# Design review: a nanobody against ferrous iron transport protein A

Target, ferrous iron transport protein A from Planctomycetota: MHRRPPPALIDHVHGDKLIALDRVPPGQSVQIARLVGCPEHVRRLEEMGLRPGVVVHVVRHGRPCIVRSGSSRLCFRCSDLLGVLVHNCPVANE

Starting nanobody: QVQLVESGGGLVQAGGSLRLSCAASGRTLSNYLVGWFRQAPGKERESVAAIVVPSSYTHYADSVKGRFTISRDNSKNTVYLQMNSLKPEDTAVYYCAAGDGAYWDRESDYDYWGQGTQVTVSS

A model of the two together, with the target as the first chain:
């Protein structure tokens, strides 16, 4: 058996299942867990305010995908969000 | 802890194909970035391809784009690298790696590494 002991109280990689932001139903708010991709793309997302720990509200998917972070509305091609991973646990109000 | 075991390497003629497998144990790959790296003799190890397992989004080095395909089978906790149109310059030890980092092509973003499997492409 290669199972290890249960992780500590918080496990950022081995706890909650992560999903792509583009899989979050419109109307939900979720917390960003990780950004993954090429360095230029990751830096661009961070500059727009998509960072681990930030809560975003999904306004709609489509062309464009629209999310809200605080008072800012951000528009993306949905392919730009494939590397934006969120905790699969909606949070109240964003 | 994740343990990774590569398989599927071997000797193949130029223009041929091989499929590498990276079987994981200990934990599911479901939240990981999983990548393939390769190291030819006398050269630095380089990134080849990666898959963002939660989203199935893929990344490729320019040198293999169009020839190599990374994929996953969640039921087997395994990631594959299909290598087509192989060239002698693809000769290397291929390593599977998994991690929670951000940059698909950065070795330091991968915490767990397999032992490697040799691929040799003869002319």
């Amino acid at each position: 058996m290669h199972r290890r002991p249960p992780p500590a109280l918080i496990d950022h990689v081995h706890g909650d299942k992560l999903i792509a932001l583009d899989r979050v139903p419109p109307g939900q708010s979720v917390q960003i867990a990780r950004l993954v991709g090429c360095p230029e793309h990751v830096r661009r997302l961070e500059e727009m305010g998509l960072r681990p720990g930030v809560v975003v509200h999904v306004v709609r998917h489509g062309r464009p995908c629209i999310v809200r972070s605080g008072s800012s509305r951000l528009c993306f091609r949905c392919s730009d969000l494939l590397g934006v991973l969120v905790h699969n646990c909606p949070v109240a109000n964003e | 802890q994740v343990q990774l075991v590569e398989s599927g390497g071997g000797l193949v003629q130029a223009g041929g194909s091989l499929r590498l497998s990276c079987a994981a144990s200990g934990r599911t790959l479901s939240n990981y970035l999983v990548g393939w790296f390769r190291q030819a003799p006398g050269k630095e190890r380089e990134s080849v391809a990666a898959i963002v397992v939660p989203s199935s989004y893929t990344h490729y080095a320019d040198s293999v784009k169009g020839r190599f395909t990374i994929s996953r089978d969640n039921s087997k906790n395994t990631v594959y690298l299909q290598m087509n149109s192989l060239k002698p310059e693809d000769t290397a030890v291929y390593y599977c790696a998994a991690g929670d980092g951000a940059y698909w092509d950065r070795e330091s973003d991968y915490d767990y590494w397999g032992q490697g499997t040799q691929v040799t492409v003869s002319s």

The site comprised target strand residues L18, A20, R34, L35 and L85, loop residues D16, K17, V36, G37, C38 and G83, and helical residues P39, V42, R43 and L82. The binder's CDR1 lay near target L18, CDR2 near L82 and L85, and CDR3 along R34 to V42. Numbering is sequential along each chain, not an antibody scheme.

All structures and binding effects were computed, not measured. Each variant was made from the working design, the best one so far.

## Y57L+H59L

This CDR2 pair was a large predicted improvement on the start and became the working design. The leucines kept the aromatic residues' contacts, L57 with target L82 and L59 with target G37. The binder shifted, bringing its Y32 against target L18, R34 and L85, while its N31 lost hydrogen bonds to the target backbone. Compact nonpolar side chains may fit this patch better, though neither replacement was isolated.

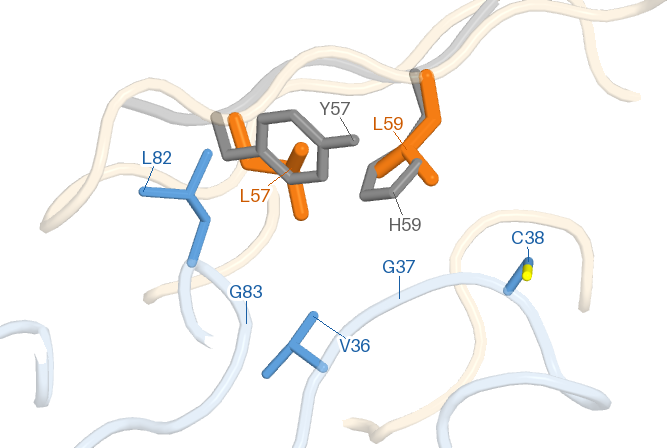
Y57L+H59L near target G37 and L82, with old side chains in gray, new ones in orange and target residues in blue. Dashes in these pictures mark polar contacts in a single prediction; the description keeps to bonds found in a majority of the models.

## Y32F

With Y32F, predicted affinity improved, and the replacement was kept. Without its hydroxyl, this CDR1 ring gave up steady contact with target L18, R34 and L85. The binder shifted again, and its N31 regained hydrogen bonds to the backbone of target D16 and L18 and rested against L18. The benefit may therefore have been indirect.

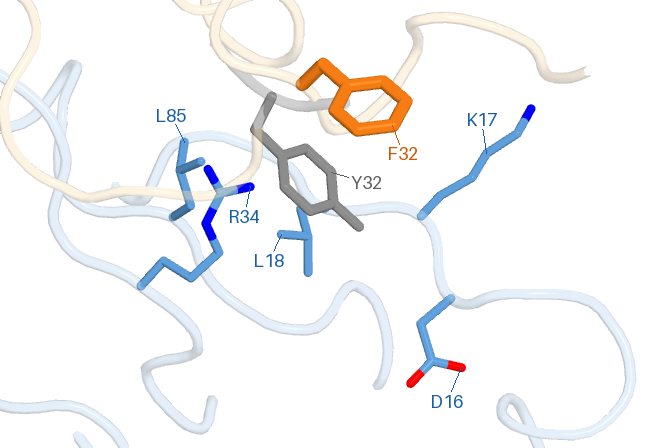
Y32F with target D16, L18, R34 and L85.

## L59E+Y103R

For the binder carrying L59E+Y103R, modelled association was strongly disfavored, and no reliable pose emerged. Binder L59 had covered target G37 and C38, and Y103 had covered P39 and V42. Burying charges against these uncharged patches was probably costly.

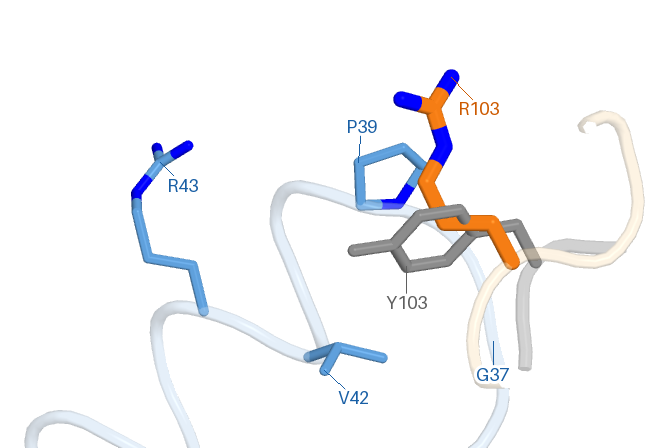
Y103R near target P39, V42 and R43.

## L33F+S55R+Y103F

This variant was a large predicted regression and could not be placed with confidence. Binder L33 had touched target V36, S55 had hydrogen-bonded to the backbone of target L82, and Y103 had met P39 and V42. Crowding at 33 or 55 was plausible, but inseparable from the loss of the Y103 hydroxyl.

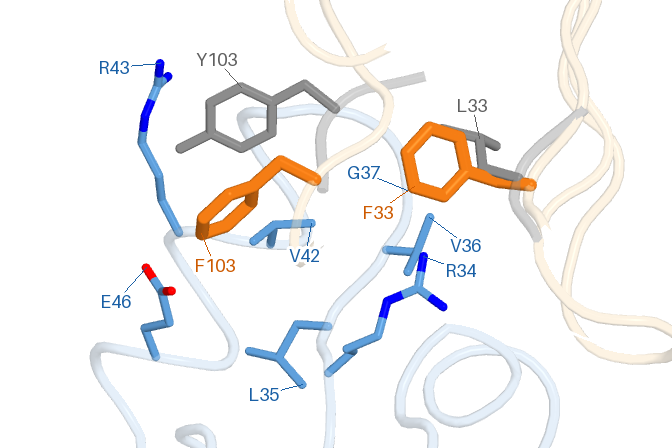
L33F and Y103F overlaid on the earlier pose, near target V36 and V42.

## L59S+Y103P+D105Y

Predicted affinity declined sharply, leaving the pose uncertain. Binder L59 had lain against target G37 and C38, and both Y103 and D105 against target P39. Serine offers less nonpolar surface, while proline or the added tyrosine may have distorted CDR3.

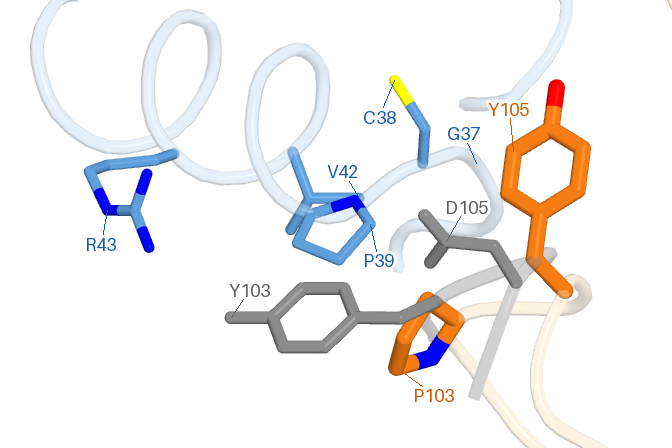
Y103P and D105Y near target C38, P39 and V42.

## L57T

With L57T alone, modelled association was strongly disfavored, with no dependable pose. Threonine is shorter and more polar than leucine, so it probably could not maintain the hydrophobic contact with target L82.

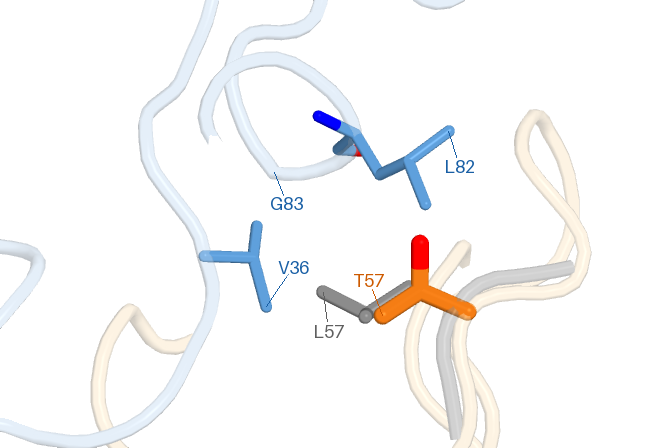
L57T overlaid on the earlier pose, near target V36, L82 and G83.

## P54G+L57Y

This pair was a large predicted step back. The restored tyrosine touched target V36, L82 and G83, but glycine lost the proline's contacts with target L18 and L85. The binder moved, parting its S55 from target L82 and its L59 from target C38. A looser loop, a bulkier residue 57 or both could have been responsible.

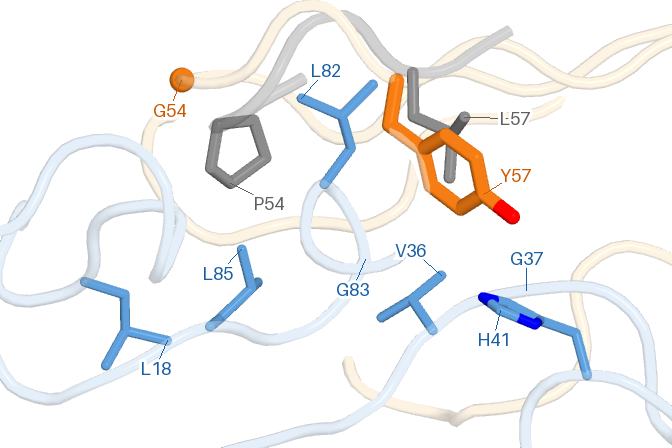
P54G+L57Y with target L18, V36, L82 and L85.

## S55N+D105S

Computed affinity fell steeply, and no trustworthy pose remained. The longer asparagine may have disrupted the hydrogen bond from binder S55 to the backbone of target L82, although the contact between binder D105 and target P39 was also at stake.

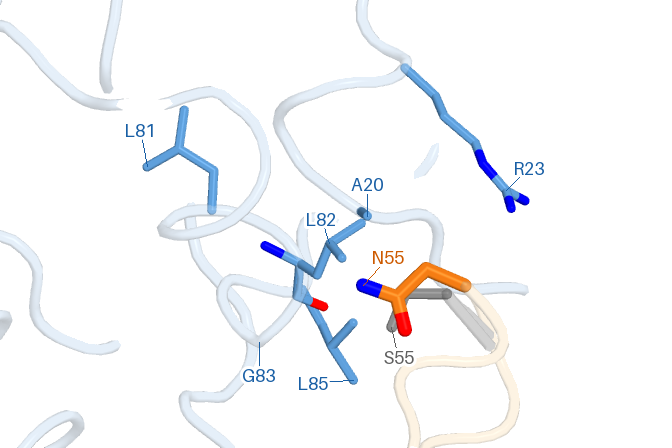
S55N overlaid on the earlier pose, near target A20, L82 and L85.

## S55D+Y103Q+D105Q

Predicted association was strongly disfavored, and the binder's placement was unresolved. Aspartate cannot donate a hydrogen bond as S55 presumably did to target L82. The glutamines also replaced both residues resting on target P39, including an aromatic ring suited to that nonpolar surface.

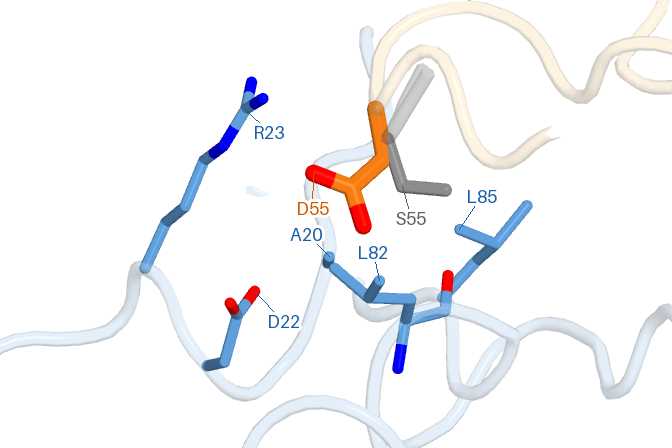
S55D overlaid on the earlier pose, near target D22, R23 and L82.

## N31D+G99S+D105N

This combination was a predicted regression. Binder D31 kept the hydrogen bond to the backbone of target L18 but lost the one to D16, while binder S99 gained a backbone hydrogen bond to target R34. Binder N105 only grazed target P39, and L59 left target C38. The losses apparently outweighed the new bond, with no single replacement clearly at fault.

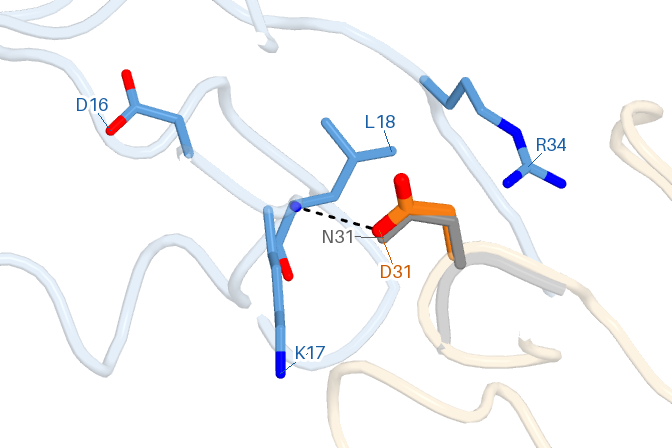
N31D with target D16, K17, L18 and R34.

## N31G

For N31G, predicted affinity declined. Glycine kept the main-chain hydrogen bond to target R34 but lost the bonds to D16 and L18 and the packing against K17 and L18. Binder L59 also slipped off target C38. The side chain at 31 thus appeared to help anchor CDR1.

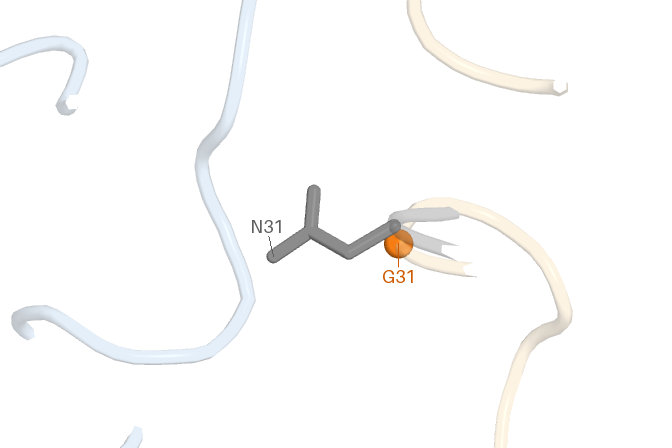
N31G, with the old binder overlaid on the new pose and no target residue near enough to draw.

## S56G+D100E+D105N

Modelled association was favored over the working design, and all three replacements were carried forward. Binder E100 kept the backbone hydrogen bond to target R34 and added packing against it, although binder G101 lost its own bond to R34. Residue 105 still touched target P39, and residue 56 had no lasting contact before or after. The longer acid may suit the arginine better, but its contribution was not isolated.

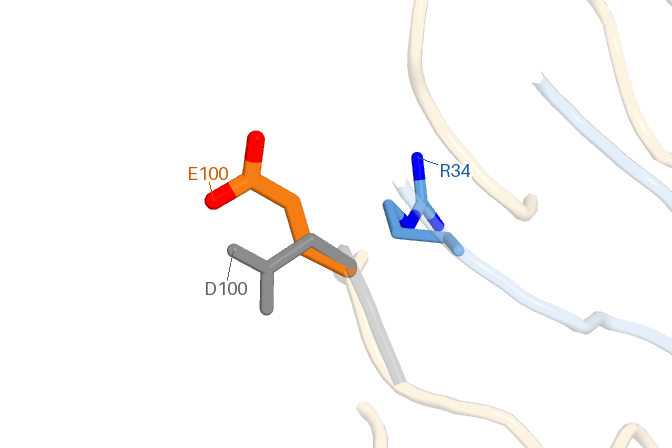
D100E beside target R34, with the old binder overlaid on the new pose.

## S55A+Y103E

This pair was a predicted regression from the new working design. Alanine lost the hydrogen bond to target L82 and only brushed A20, L82 and L85. Glutamate still reached target P39 but no longer V42. Either the missing serine hydroxyl or the reduced nonpolar cover could explain the result.

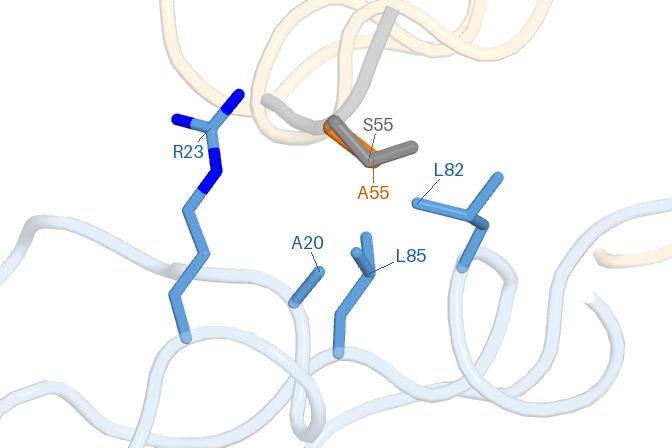
S55A near target A20, L82 and L85.

## S55R+G99F+A102S

Predicted affinity dropped sharply, with no reliable pose. Three small binder residues had grown: S55 at target L82, G99 near target R34, and A102, whose backbone had paired with that of target G37. Crowding was a likely cause.

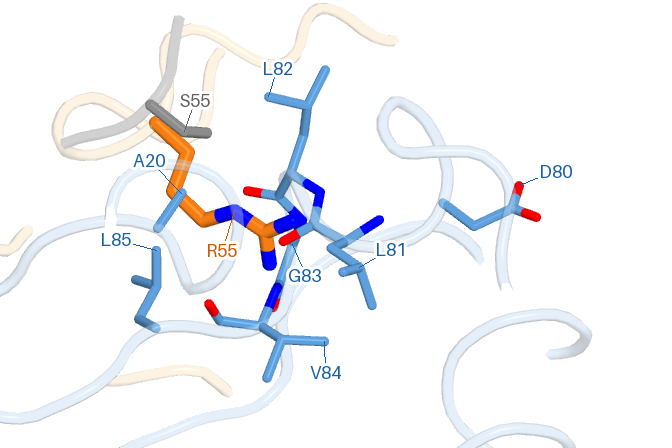
S55R overlaid on the earlier pose, near target D80, L82 and L85.

## V52I+G99W

Computed association was strongly disfavored, and the pose was again uncertain. Binder V52 had fitted against target V36 and L85, while G99 had scarcely reached target R34. Tryptophan was much the larger change and may have displaced CDR3, but isoleucine could also have contributed.

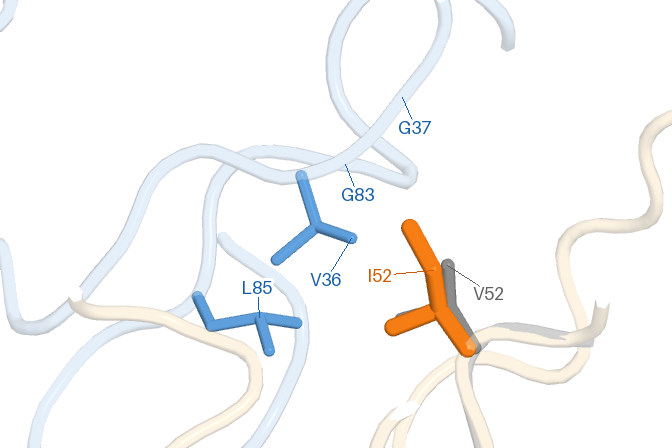
V52I overlaid on the earlier pose, near target V36 and L85.

## N31D

Alone, N31D brought no clear predicted change and was not adopted. Aspartate hydrogen-bonded to the backbone of target K17 and L18 instead of D16 and L18, and binder S30 gained a bond to D16. These contacts may have offset the new negative charge close to target D16.

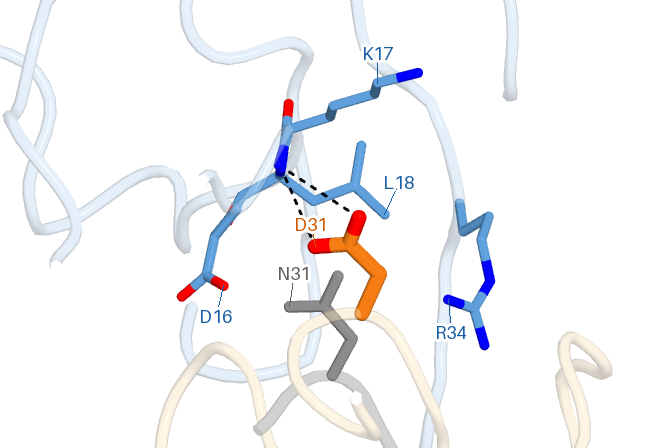
N31D beside target D16, K17, L18 and R34.

## N31L+E100M

For N31L+E100M, predicted affinity declined. Leucine still touched target L18 and kept the main-chain bond to R34, but its side chain could form no hydrogen bonds. Methionine lost the glutamate's backbone bond and packing with target R34. Both positions may prefer polar residues, though the effects were not separated.

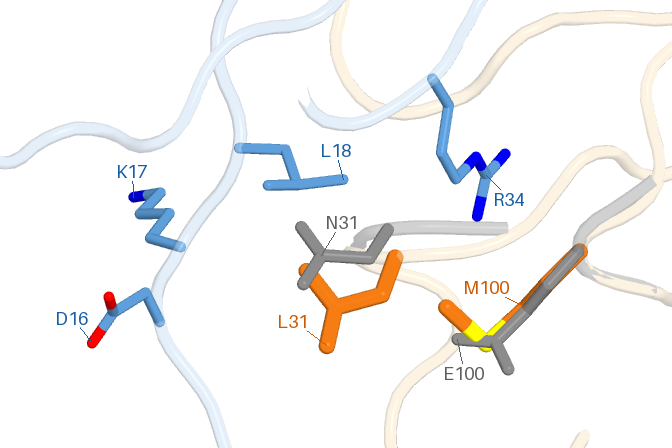
N31L+E100M with target D16, L18 and R34.

## F32M

With F32M, modelled association was on par with the working design, which stayed unchanged. Both side chains only skimmed target R34, so exchanging one nonpolar group for another probably mattered little.

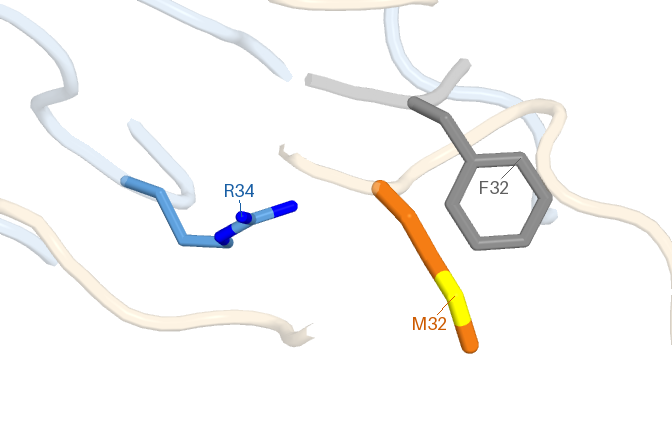
F32M beside target R34.

## G101R+N105Q

This pair was a large predicted regression. Arginine, like the glycine before it, made only glancing contacts, and glutamine lost hold of target P39. The binder shifted, breaking the backbone hydrogen bond between its W104 and target G37 and separating its L59 from target C38. The longer side chains may have pushed CDR3 out of alignment.

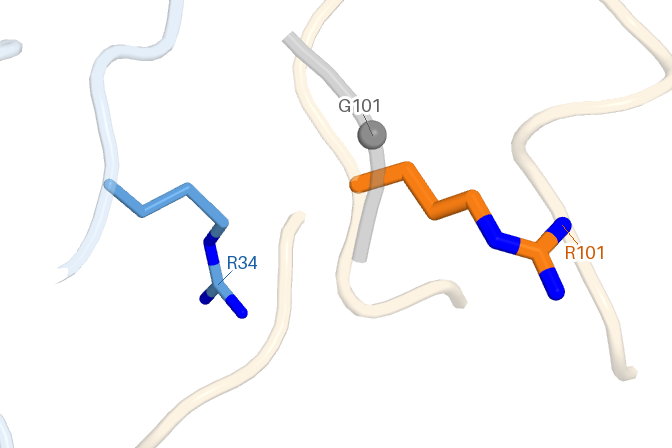
G101R beside target R34.

## The resulting design

The best design carried Y32F+S56G+Y57L+H59L+D100E+D105N. It was predicted to bind far better than the start, with a confidently modelled interface.

Final nanobody: QVQLVESGGGLVQAGGSLRLSCAASGRTLSNFLVGWFRQAPGKERESVAAIVVPSGLTLYADSVKGRFTISRDNSKNTVYLQMNSLKPEDTAVYYCAAGEGAYWNRESDYDYWGQGTQVTVSS

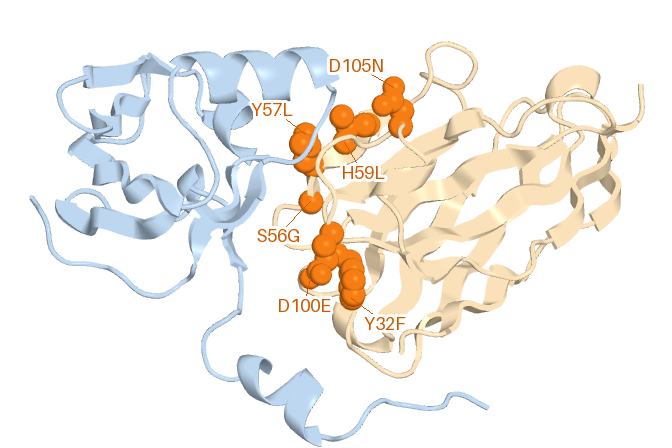
The final complex, with the target in pale blue, the binder in pale orange and side chains that differ from the start as orange spheres.

## What this target wants from a binder

The predictions favored a compact nonpolar core: binder L33 and V52 on target V36, P54 on L18 and L85, L57 on L82, and L59 on G37 and C38. Binder Y103 extended this cover to target P39 and V42. The evidence was most direct for leucine over threonine at 57, since the other positions changed only in combinations.

Around that core, they favored a short polar residue at binder 31 to bond with the target backbone near L18, serine at 55 for the backbone of L82, and, more tentatively, glutamate at 100 beside R34. Binder A102 and W104 paired main chain to main chain with target G37, while aspartate or asparagine at 105 rested on P39. Binder position 32 accepted phenylalanine or methionine.

The predictions disfavored removing the side chain at 31. They also disfavored combinations that put bulk at binder 55, 99 or 101, glycine at 54, or charge at 59 or 103.